How can a protein grip a largely helical surface where acidic side chains sit beside greasy ones? Carboxylates need polar partners if they give up water, while nonpolar groups are best covered. This is the problem posed by a site on a DUF488 domain-containing protein from Pseudomonadota. All structures and outcomes here are predicted by computation, and none has been measured.

Target sequence: MKTSSLRTYKGPGRIVISRSTRGISPAGYRVFKTLAPGDYFRTATKEEYTKLFTAQLDALDPVEIWEKLHDLAGGVEPVLLCYEVPPFTEENWCHRRMVADWFQKELGHNVDEL

Starting binder, a 75-residue minibinder: QLPPIDRRAVREKLRPILAHKRRRYERLLREAAERHARSSARGLRAAQRRIGRDYRRRTRHAIGFVIRQARLAAQ

The binder meets the site with two helices. Every mutation is made in the binder, and each mutant is built on and compared with the current lead, initially the starting design.

## Mutant 1

What happens on changing alanine 62 to asparagine and phenylalanine 65 to tyrosine, both in helix 2?

Predicted binding is reduced. Phe65 lies against target Val63, Trp66, Leu107 and His109. Tyrosine keeps the first two contacts and hydrogen-bonds to Trp66 and His109, but leaves Leu107. Asn62 adds a hydrogen bond to the target's Glu106 backbone. The new polar bonds may not repay the lost nonpolar contact.

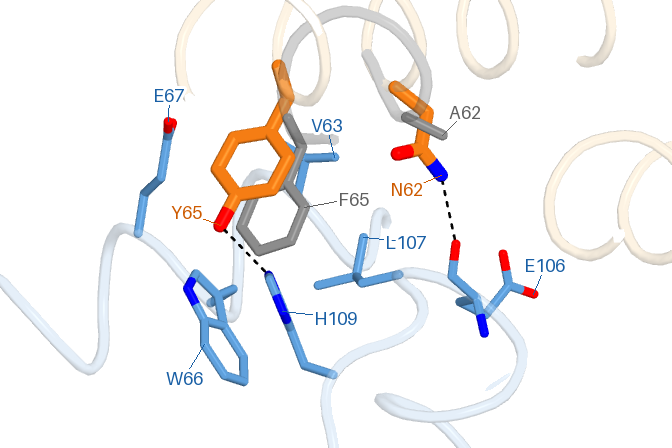
Tyr65 and Asn62 near target Val63, Trp66, Glu106, Leu107 and His109, with old side chains gray, new ones orange and target residues blue. Throughout, dashed lines are the polar contacts of just the one model drawn; the text counts only contacts that most of the models share.

## Mutant 2

How does the binder fare with isoleucine 17 to glutamine and valine 66 to isoleucine?

It ranks worse. Ile17, in helix 1, rests on target Glu106, Leu107 and Gly108, while Val66 only grazes Leu107. Neither replacement holds a contact, and the binder docks differently. Polar glutamine is plausibly a poor cover for leucine.

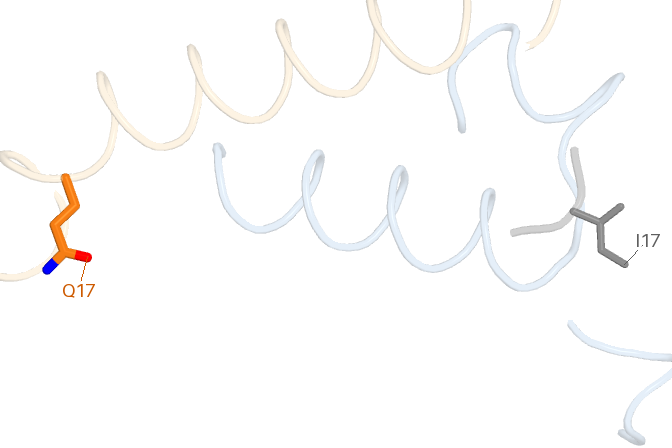
Isoleucine 17 to glutamine, with the old binder superimposed on the new pose.

## Mutant 3

What follows from arginine 24 to lysine, leucine 28 to proline and phenylalanine 65 to tryptophan?

The calculation strongly disfavors this mutant and finds no reliable pose. Arg24 had gripped target Asp58 through both side chain and backbone, which lysine may do less well. Proline could also distort helix 1, and tryptophan could crowd the nonpolar patch.

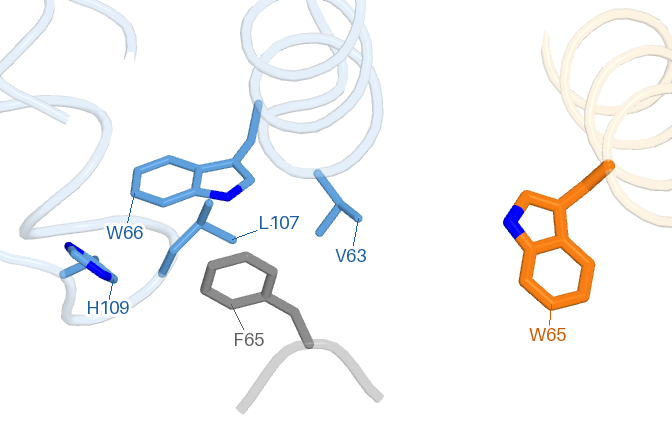
Phenylalanine 65 to tryptophan, overlaid on the earlier pose beside target Val63, Trp66, Leu107 and His109.

## Mutant 4

What about isoleucine 17 to glutamate with arginine 68 to lysine?

The modelled interaction gets much weaker, with no dependable docking. Glutamate would put negative charge where Ile17 touched target Glu106 and Leu107. Lys68 stays positive but may not reproduce Arg68's salt bridge to target Glu67.

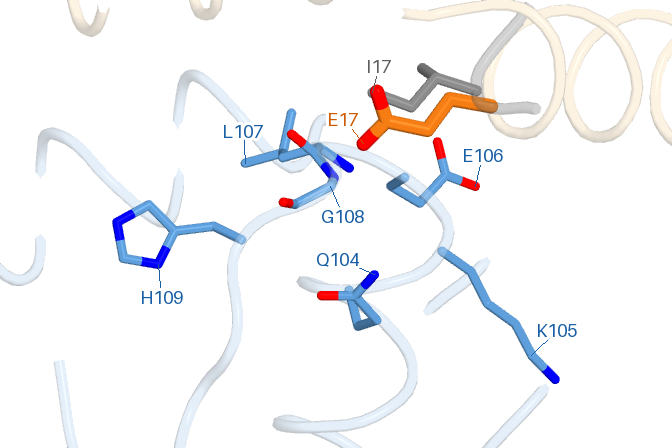
Isoleucine 17 to glutamate, placed on the earlier pose near target Glu106, Leu107 and Gly108.

## Mutant 5

What comes of lysine 13 to arginine, arginine 24 to histidine and arginine 27 to lysine, all in helix 1?

This mutant ranks worse. Arg13 swaps a hydrogen bond to the target's Gly108 backbone for bonds to the Leu107 backbone and His109. His24 merely touches target Asp58 and Lys27 lets go, so both salt bridges there vanish. That loss probably outweighs a new bridge from binder Arg57 to target Asp61.

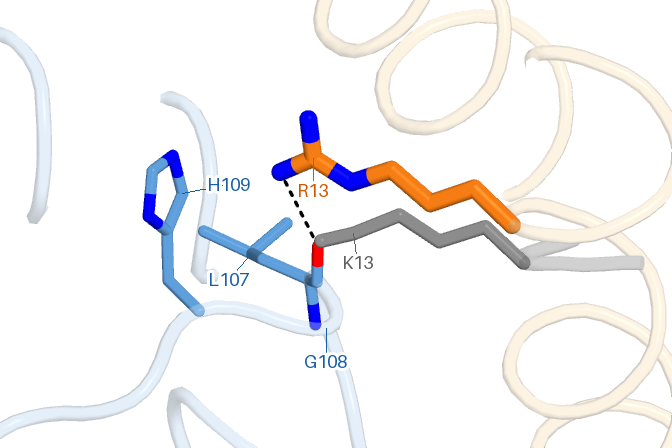
Lysine 13 to arginine beside target Leu107, Gly108 and His109.

## Mutant 6

How do isoleucine 17 to lysine and histidine 61 to valine affect the design?

Predicted binding drops. His61, in helix 2, had hydrogen-bonded to target Asp61 and touched Val63, and valine's side chain cannot make that bond. Both new residues lose touch with the target as the binder adopts another pose. Positive charge at position 17 seems no substitute for nonpolar contact.

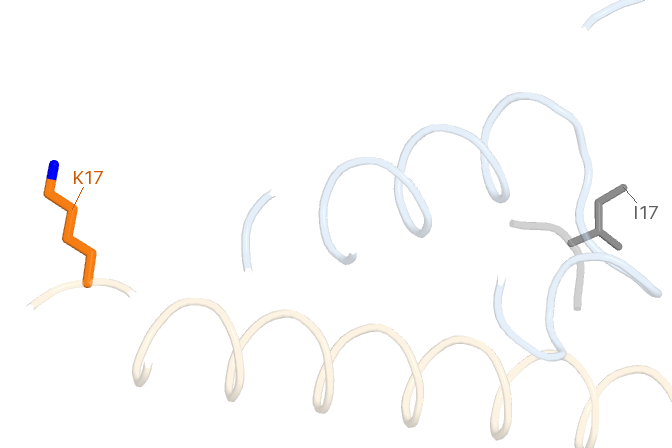
Isoleucine 17 to lysine, with the old binder aligned to the new pose.

## Mutant 7

What results from histidine 20 to arginine, arginine 23 to glutamate and histidine 61 to asparagine?

Predicted binding is improved, and this becomes the current lead. Arg20, in helix 1, turns a hydrogen bond with target Glu106 into a salt bridge while still touching Lys105. Asn61 preserves histidine's contacts, and position 23 stays off the interface. Binder Arg57 gains bridges to target Asp61 and Glu64, although Ile17 leaves Gly108 and Arg58 loses one backbone bond. Better charge pairing is a likely explanation, but no single mutation can be credited.

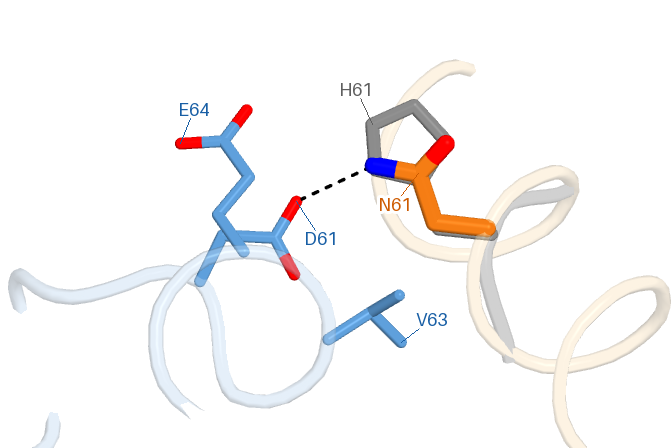
Histidine 61 to asparagine near target Asp61, Val63 and Glu64.

## Mutant 8

What happens with lysine 13 to glutamate, isoleucine 17 to leucine and phenylalanine 65 to tyrosine?

The mutant ranks far worse, and its pose shifts. Glu13 cannot donate lysine's hydrogen bond to the target's Gly108 backbone. Leu17 keeps target Leu107 but loses Glu106. Tyr65 again bonds to target His109 and leaves Leu107, suggesting that its hydroxyl draws the ring away from the leucine.

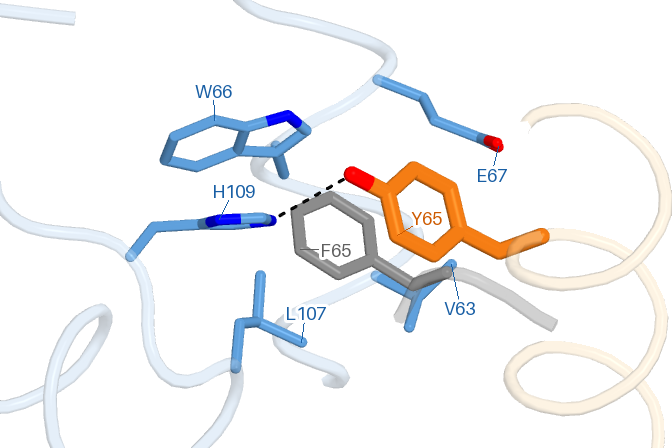
Phenylalanine 65 to tyrosine among target Val63, Trp66, Glu67, Leu107 and His109.

## Mutant 9

How does arginine 58 to tyrosine combine with phenylalanine 65 to tyrosine?

The pair is heavily disfavored by the calculation, leaving the pose uncertain. Arg58, in helix 2, had hydrogen-bonded to the backbone of target Ala59 and Leu60. Tyrosine lacks arginine's multiple donors, which may compound any cost at position 65.

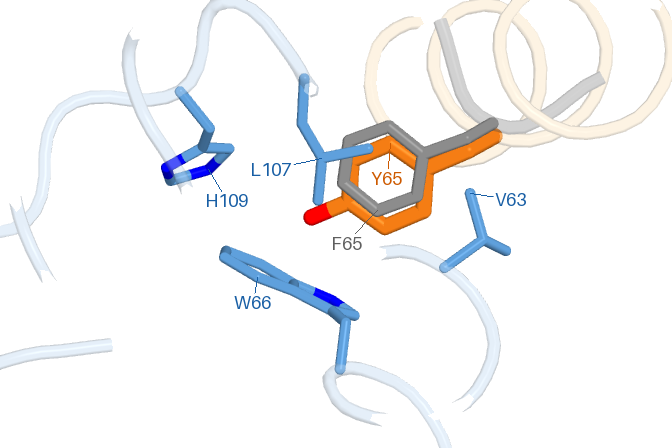
Phenylalanine 65 to tyrosine, superimposed on the earlier pose by target Val63, Trp66, Leu107 and His109.

## Mutant 10

What is the effect of lysine 21 to asparagine and leucine 72 to arginine?

Predicted binding is essentially unchanged, and the current lead stays. Asn21 gives up a salt bridge to target Glu106, while position 72 makes no lasting contact either way. Binder Gln69 gains a hydrogen bond to target His109 as Lys13 and Ile17 each lose a contact. Lys21's bridge may be dispensable because Arg20 also pairs with Glu106.

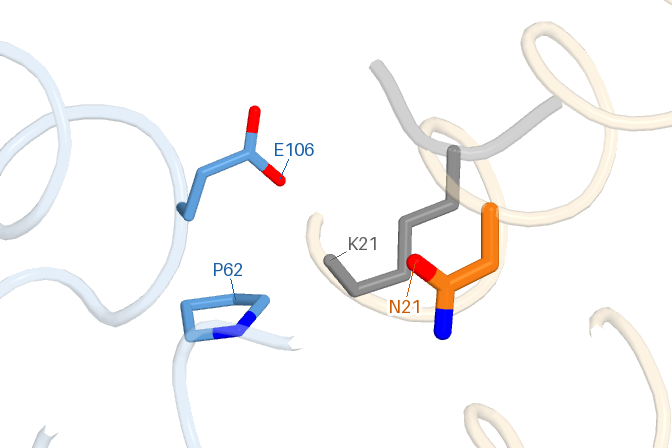
Lysine 21 to asparagine near target Pro62 and Glu106.

## Mutant 11

Where do arginine 27 to aspartate, arginine 58 to proline and arginine 68 to lysine leave the binder?

The modelled interaction gets weaker, and the binder sits differently. Salt bridges to target Asp58 and Glu67 disappear, along with Arg58's backbone bonds. Asp27 may be repelled by its predecessor's acidic partner, and proline may disturb helix 2.

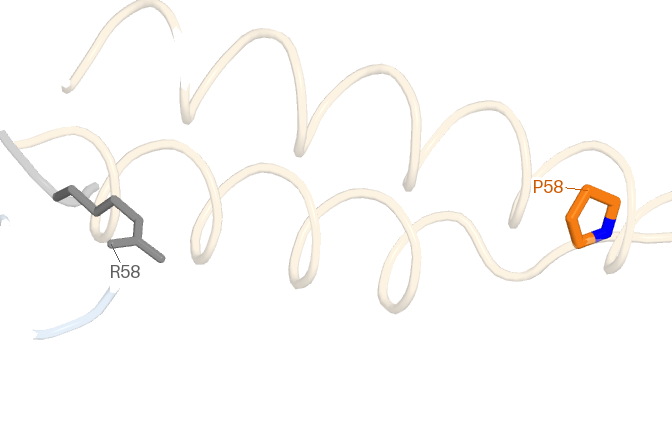
Arginine 58 to proline, with the old binder overlaid on the new pose.

## Mutant 12

What about lysine 21 to aspartate with phenylalanine 65 to leucine?

Predicted binding falls sharply, and no convincing pose emerges. Asparagine at 21 was tolerated, but aspartate would face target Glu106 with like charge. Leucine, though nonpolar, may be too small to span the target's Val63, Trp66 and Leu107.

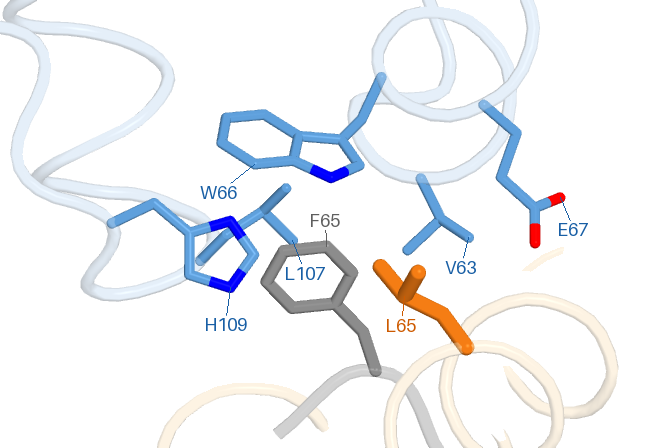
Phenylalanine 65 to leucine with target Val63, Trp66, Glu67, Leu107 and His109.

## Mutant 13

How does the calculation treat isoleucine 17 to tyrosine, lysine 21 to threonine and arginine 58 to methionine?

It ranks the mutant far worse and cannot place it with confidence. Methionine has no side-chain donors for the target's Ala59 and Leu60 backbone, and tyrosine may fit poorly against Leu107. Since Lys21's bridge was spared cheaply before, these two are likelier causes than threonine.

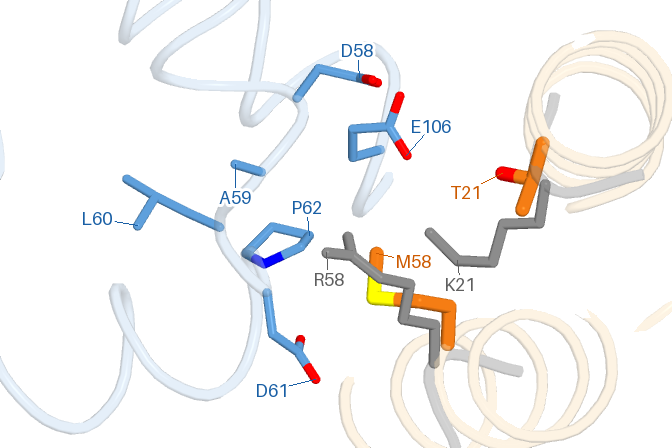
Arginine 58 to methionine and lysine 21 to threonine, set on the earlier pose near target Asp58 through Pro62 and Glu106.

## Mutant 14

What follows from arginine 38 to aspartate, in a loop, and isoleucine 51 to leucine, in helix 2?

The modelled interaction gets much stronger, making this the current lead. Neither position holds a target contact before or after, so contacts do not explain the gain. The binder's own fold may benefit, as leucine suits helices better than isoleucine does, but that is conjecture.

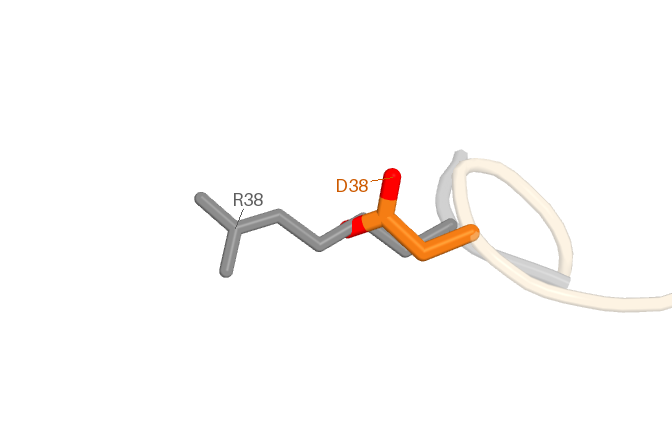
Arginine 38 to aspartate, with no target residue close by.

## Mutant 15

What comes of arginine 57 to valine, phenylalanine 65 to leucine and valine 66 to glutamate, all in helix 2?

This mutant is strongly disfavored and has no trustworthy pose. Valine cannot form Arg57's bridges to target Asp61 and Glu64. Leu65 offers less nonpolar surface, and Glu66 would bring charge near target Leu107. Any of these could contribute.

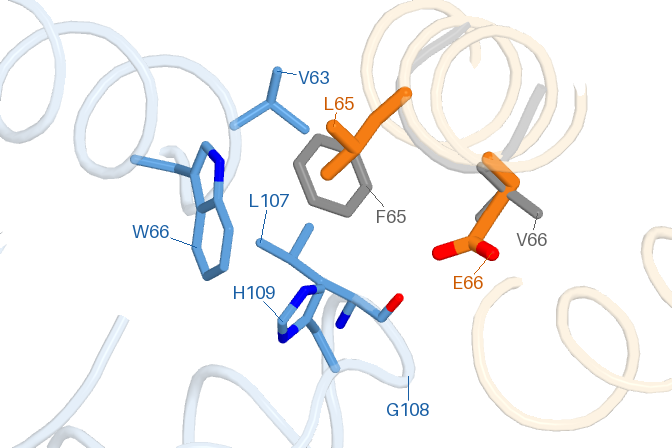
Phenylalanine 65 to leucine and valine 66 to glutamate, mapped onto the earlier pose near target Val63, Trp66, Leu107 and His109.

## Mutant 16

What happens with leucine 28 to lysine and glycine 64 to arginine?

The ranking is about the same, so neither mutation is kept. Lys28, in helix 1, gains a salt bridge to target Asp58, while Arg64 finds no steady partner. With binder Arg24 and Arg27 already paired to that aspartate, further charge may add little.

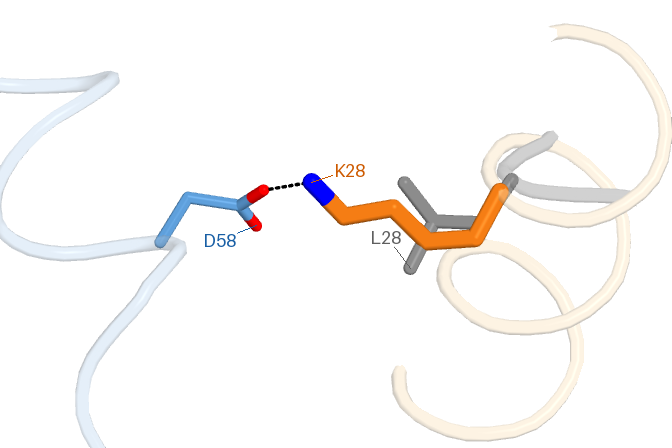
Leucine 28 to lysine beside target Asp58.

## What this target wants

The best design is mutant 14, which ranks far better than the start and has a confidently predicted interface. It carries Arg20, Glu23 and Asn61 from mutant 7, plus Asp38 and Leu51.

Final sequence: QLPPIDRRAVREKLRPILARKRERYERLLREAAERHADSSARGLRAAQRRLGRDYRRRTRNAIGFVIRQARLAAQ

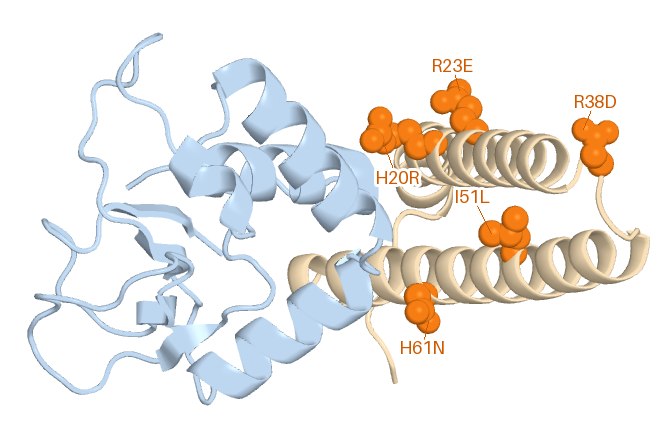
The final complex, with the target pale blue, the binder pale orange and side chains that differ from the start as orange spheres.

The predictions favor positive side chains facing the target's acids: binder Arg24 and Arg27 for Asp58, Arg57 for Asp61 and Glu64, Arg68 for Glu67, and Arg20 for Glu106, where Lys21 appears optional. They also favor hydrogen-bond donors, with binder Lys13 and Arg58 reaching the target's backbone and Asn61 meeting its Asp61.

Among these polar contacts, the favored designs keep binder Ile17 on target Leu107, and Phe65 across Val63, Trp66 and Leu107. Every mutant replacing either ranks worse, though always with other mutations present. With the same caveat, the predictions argue against acids facing acids, prolines within the helices and trading interface arginines for lysine. Extra polar bonds do not guarantee a better ranking, and positions away from the interface can matter greatly.